Student: How does a binder grip a site where charged side chains lie among exposed hydrophobic groups? The target is a bacterial HTH hxlR-type domain-containing protein, and the binder is a 91-residue minibinder.

Target sequence: MIIDNSEMVFQIEEQQFHCAMDVTMHFIGGKWKTVVLWYLRNDKKRFSELKAHMPQITEKMLSIQLKQLEEDGLVNRVVYTSKPPLRVEYSLTEFGKTLLPLLNEIAGWGRKTGTEKGKIIKARE

Starting design: SLISEKNKAELKKLIETLELPDNDDEKAKVIAQIKAVASNFIKDSDDALAFAQLAYHAYIIGDDDADQKVFNKASDKVKAFFEDFWEFMQQ

Tutor: It has to cover the hydrophobic groups without stranding the charges, which give up water on binding and need new partners. The site spans helices, strands and a proline-rich loop. All structures and binding outcomes here are computed, not measured.

Student: The first step is I61Y in the binder. What happens?

Tutor: The modelled interface deteriorates sharply. I61, in a loop, lies against the target's F47 and E59, and its backbone hydrogen-bonds to target S63. Tyrosine yields no reliable pose, perhaps because the ring is too bulky. The starting sequence remains the working design.

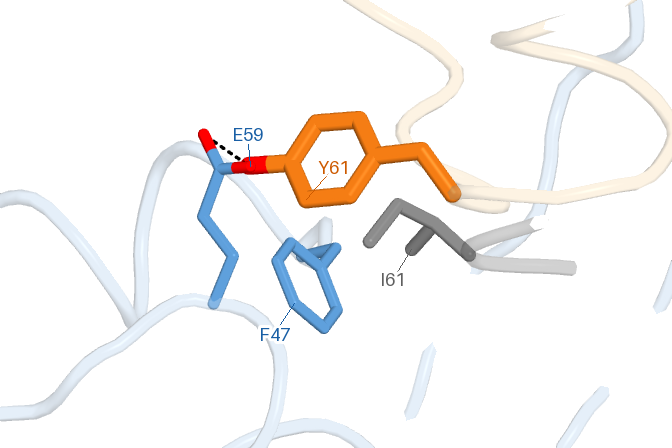
I61Y beside target F47 and E59, with the old side chain in gray, the new one in orange and target residues in blue. In every panel, a dashed line is a polar contact in that particular model; the description keeps to bonds found in a majority of the models.

Student: What about K27D, in helix 2?

Tutor: It is predicted to impair binding. K27 forms a salt bridge with the target's E59. Aspartate would put a negative charge near that glutamate, a plausible source of repulsion, though the variant's placement is too uncertain to confirm it. K27 stays.

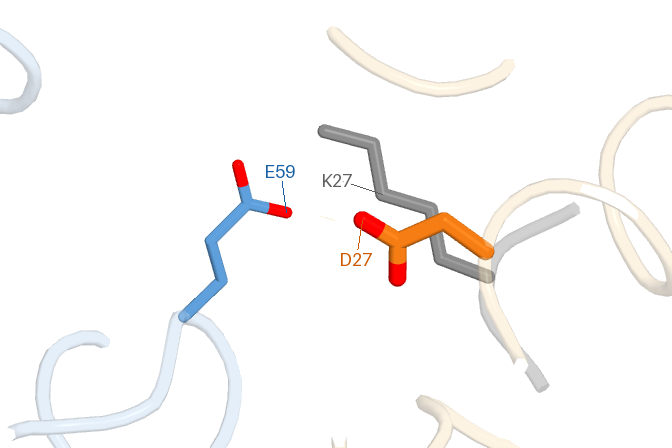
K27D near target E59, with the variant laid onto the earlier design's pose.

Student: And F71K, in helix 4?

Tutor: That mutation is predicted to be damaging. F71 rests on the target's P84 and P85, and proline rings pair well with aromatic faces. Flexible, charged lysine offers no such face, which may be why no dependable pose emerges.

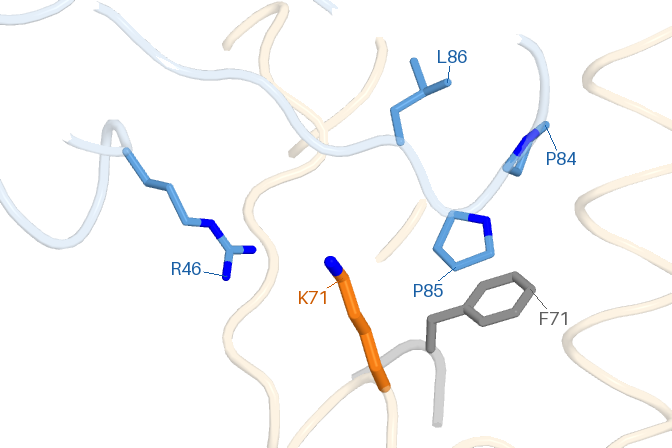
F71K with target R46, P84, P85 and L86.

Student: What does D67H do in the same helix?

Tutor: The modelled interface improves. D67 only grazes target P85, whereas histidine packs against P85 and L86 and hydrogen-bonds to the L86 backbone. A ring with polar nitrogens seems suited to a hydrophobic loop with exposed backbone. Elsewhere, binder D64 gains a salt bridge to target R46, while K27 and Y56 lose their bonds to target E59. H67 enters the working design.

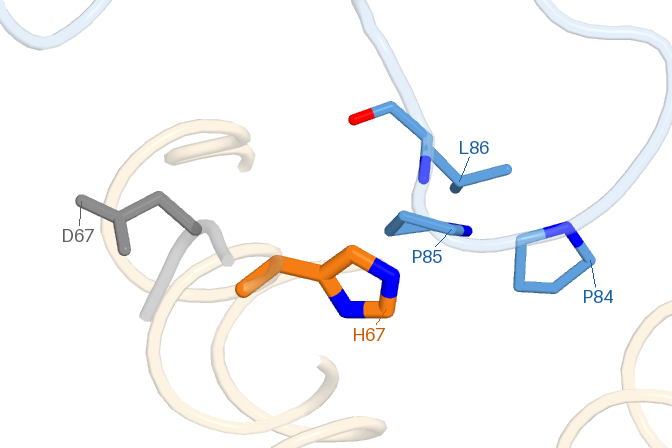
D67H with target P84, P85 and L86, the old binder laid onto the new pose.

Student: How does F71Y fare?

Tutor: It is predicted to be advantageous, and is carried forward. Tyrosine covers target P84 and P85 as phenylalanine does, and the binder's K27 and Y56 recover their bonds to E59. Together with the lysine result, this suggests the prolines favor an aromatic ring. The hydroxyl has no evident partner, so the local contacts don't explain the gain.

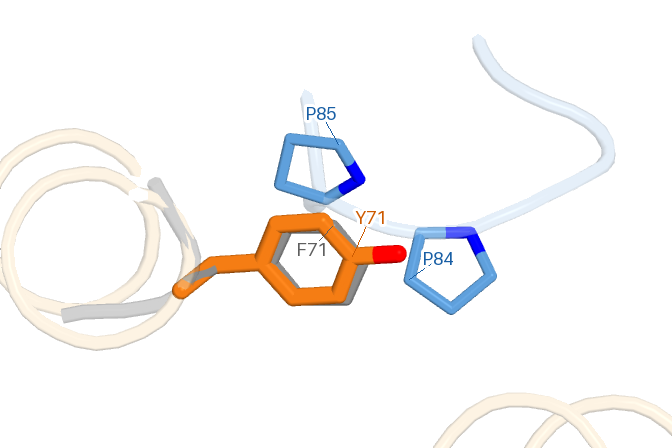
F71Y against target P84 and P85.

Student: What comes of A9K, in helix 1?

Tutor: It is predicted to be tolerated, with essentially no change. Neither alanine nor lysine keeps up any contact with the target, so the added charge probably just meets water. The working design keeps A9.

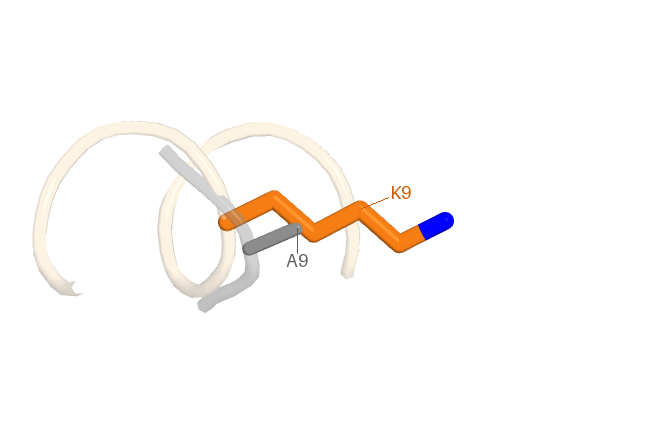
A9K, with no target residue close enough to be drawn.

Student: And P21G, in a loop?

Tutor: The modelled interface holds about level. Proline and glycine both merely brush target K60. Backbone hydrogen bonds appear from binder L20 to K60 and from binder I60 to target S63, but bring no net benefit, possibly because a looser loop costs more to order. P21 stays.

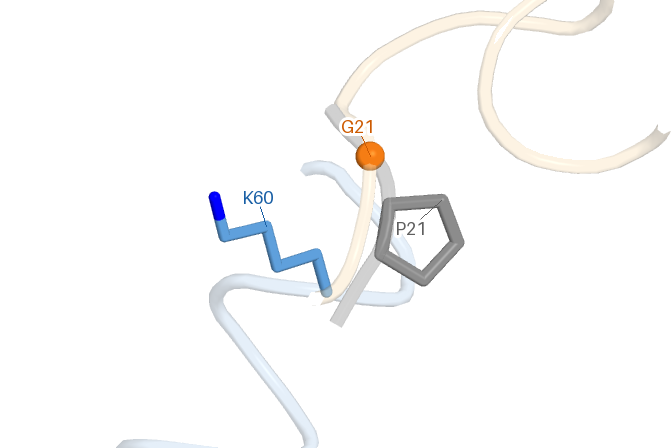
P21G near target K60.

Student: What happens with D64Y, in helix 4?

Tutor: It is predicted to impair binding severely. D64 forms a salt bridge with the target's R46, hydrogen-bonds to the V88 backbone and packs against L86 and R87. Tyrosine reaches R77, L86 and V88, even hydrogen-bonding to R77, but gives up both original polar bonds. Binder I61 also leaves target F47. The new contacts apparently cannot replace what the small carboxylate provides.

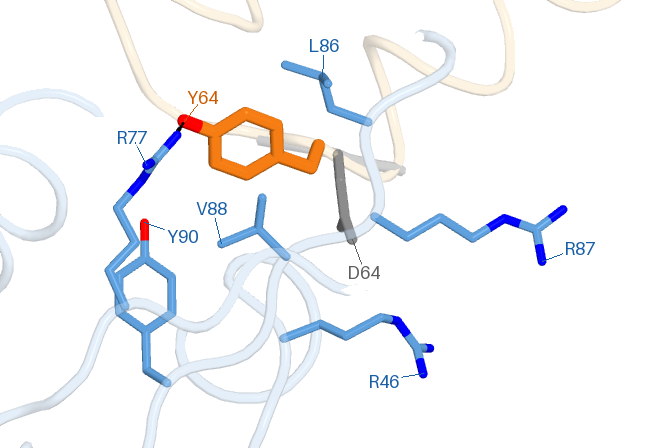
D64Y among target R46, R77, L86, R87, V88 and Y90.

Student: What about E83D, in helix 5?

Tutor: The modelled interface deteriorates. In the working design, the binder's E83 touches target P84 and forms a salt bridge with target K83. Aspartate keeps only the P84 contact, and binder W86 loses its hydrogen bond to the target's S82 backbone. The charge is unchanged, so the shorter reach is the likely cause.

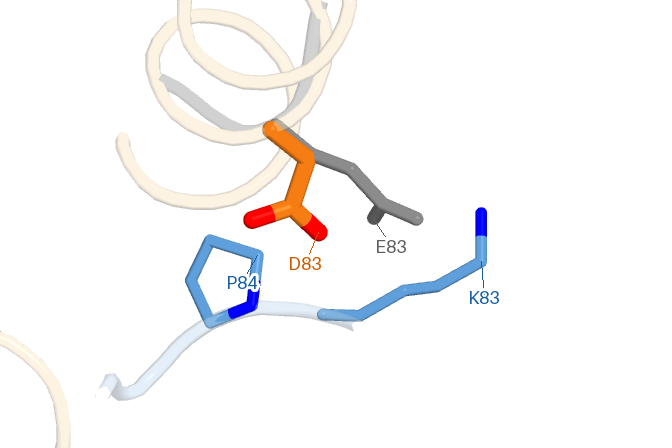
E83D beside target K83 and P84.

Student: How does H67L turn out?

Tutor: It is predicted to be highly damaging, and leaves no trustworthy pose. Leucine could in principle cover target P85 and L86, but its side chain cannot hydrogen-bond to the L86 backbone. Since histidine also outperforms aspartate, I infer that this position benefits from packing and hydrogen bonding together.

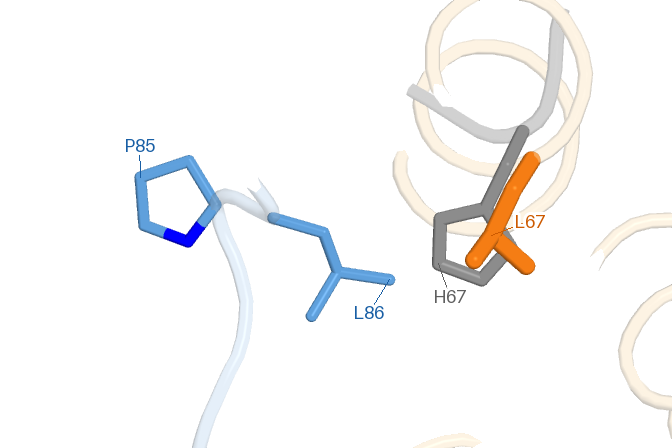
H67L next to target P85 and L86.

Student: And D64N?

Tutor: The prediction is that it impairs binding. Asparagine is about the size of aspartate but neutral. It touches target L86 and V88, yet lacks the R46 salt bridge and the V88 backbone bond. Binder H67 also loses hold of L86, and binder Q68 its hydrogen bond to R46. The charge at position 64 may help organize this whole stretch of helix.

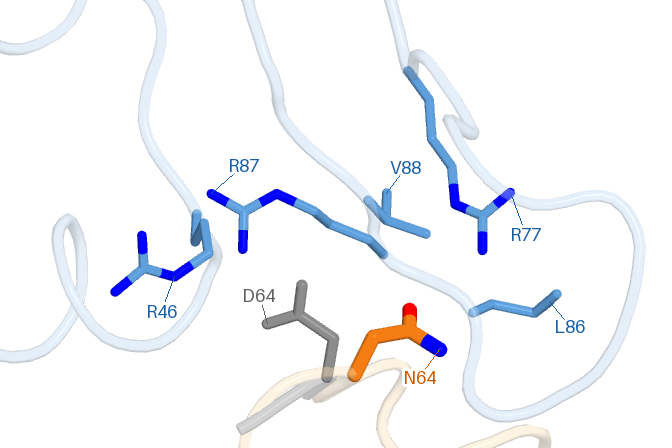
D64N among target R46, R77, L86, R87 and V88.

Student: What does G62E do, in the loop before helix 4?

Tutor: It is predicted to improve binding. Glycine scarcely touches the target's F47 and Y90. Glutamate forms a salt bridge with R77, hydrogen-bonds to Y90 and lies along L86 and V88, so both its charged tip and its hydrocarbon stem find partners. That seems to outweigh losing the K27 and Y56 bonds to target E59 and the I61 backbone bond to target S63. E62 joins the working design.

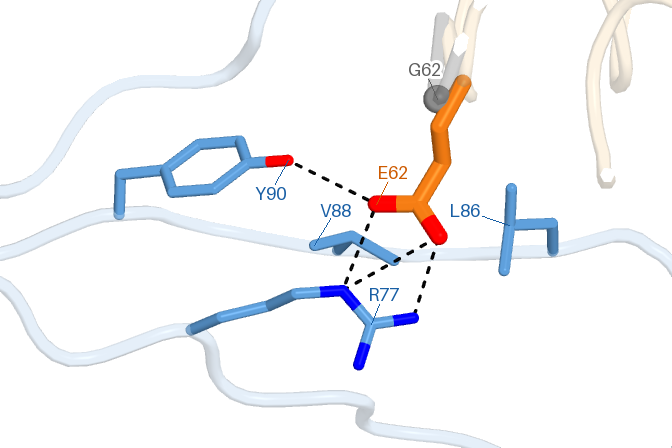
G62E with target R77, L86, V88 and Y90.

Student: With that in place, what about D64M?

Tutor: The modelled interface deteriorates greatly. Methionine packs against target L86 and V88, but supplies neither the R46 salt bridge nor the V88 backbone bond. Binder E62 also loses its contacts with L86 and Y90. Every replacement tried at 64 forfeits the same polar bonds, which points to the carboxylate as the important feature.

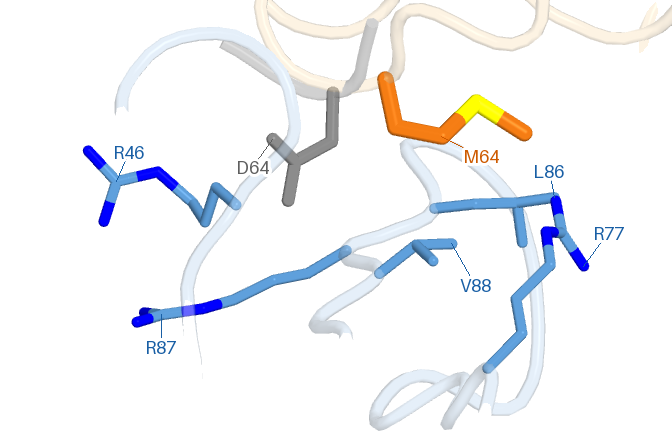
D64M among target R46, R77, L86, R87 and V88.

Student: And A58K, in helix 3?

Tutor: That is predicted to be strongly damaging. A58 makes only glancing contact with target L86, and the lysine variant has no convincing pose. A long, positive side chain might crowd L86 or repel the target's R77, but that is conjecture. Light contact need not mean spare room.

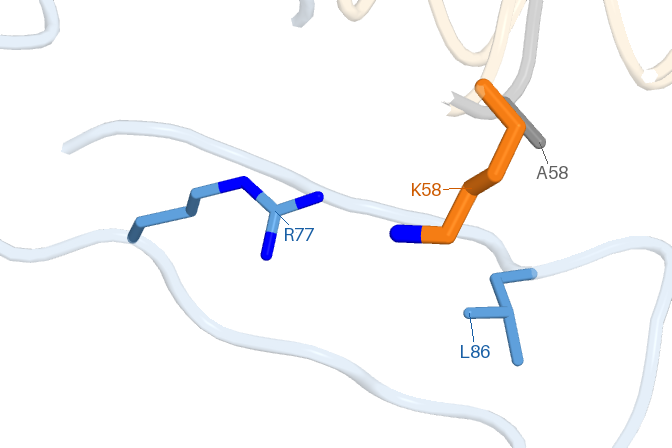
A58K near target R77 and L86.

Student: What does I61Y do in the current working design?

Tutor: Again it is predicted to impair binding severely. Isoleucine sits against target F47 and E59, while tyrosine lies against E59, K60 and S63 and no longer touches F47. Binder L20 also loses contact with target I64. The poor result in both backgrounds suggests that a compact, branched side chain fits better beside F47.

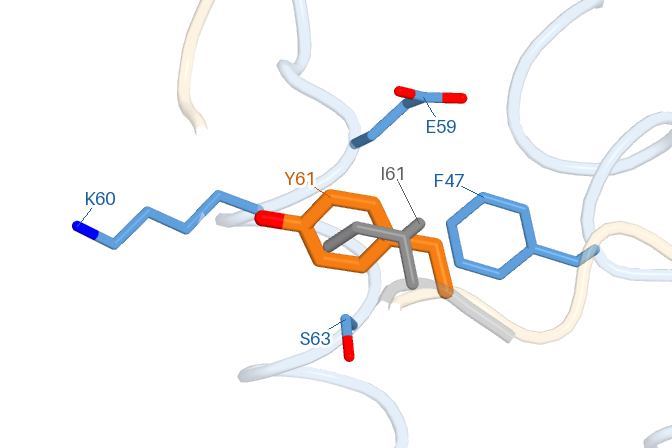
I61Y with target F47, E59, K60 and S63.

Student: What about D63G, in the same loop?

Tutor: The modelled interface deteriorates steeply. Binder D63 packs against target F47, although its charge lies close to the like charge of E59. Glycine removes that possible repulsion but makes no lasting contact, and binder D64, D65 and Q68 lose contacts with target R87, S48 and R46, respectively. Lost packing and a more flexible loop probably cost more than the relief is worth. D63 stays.

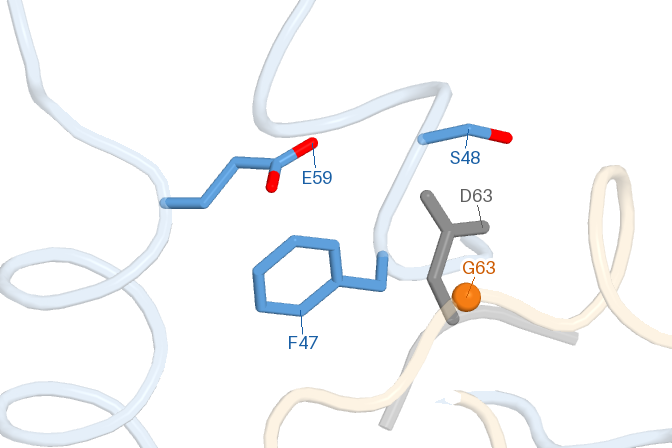
D63G near target F47, S48 and E59.

Student: Which design comes out best overall?

Tutor: The one carrying D67H, F71Y and G62E. It is predicted to bind far better than the starting design, and its interface is modelled with confidence.

Final design: SLISEKNKAELKKLIETLELPDNDDEKAKVIAQIKAVASNFIKDSDDALAFAQLAYHAYIIEDDDAHQKVYNKASDKVKAFFEDFWEFMQQ

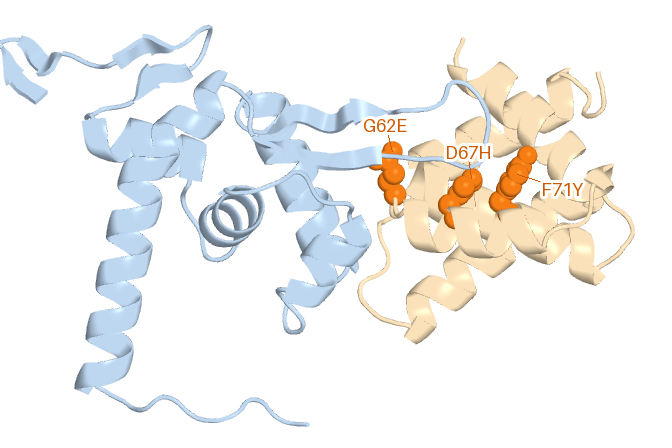
The final complex, with the target in pale blue, the binder in pale orange and the side chains changed by G62E, D67H and F71Y as orange spheres.

Student: So what does this target want from a binder?

Tutor: The predictions favor acidic side chains facing its arginines: aspartate at binder position 64 for R46 and the V88 backbone, and glutamate at 62 for R77 and Y90. Along the target's P84, P85 and L86, they favor rings, with a hydrogen-bonding histidine at 67 and an aromatic residue, preferably tyrosine, at 71. Binder F82 and W86 also cover P84, though neither is varied, and glutamate does better than aspartate at 83. Beside target F47, the predictions favor keeping I61 and D63.

They argue against neutral replacements at 64, tyrosine at 61, glycine at 63, leucine at 67, lysine at 58 or 71, and aspartate at 27, near target E59. The mutations at 9 and 21, away from the interface or at its edge, make little predicted difference.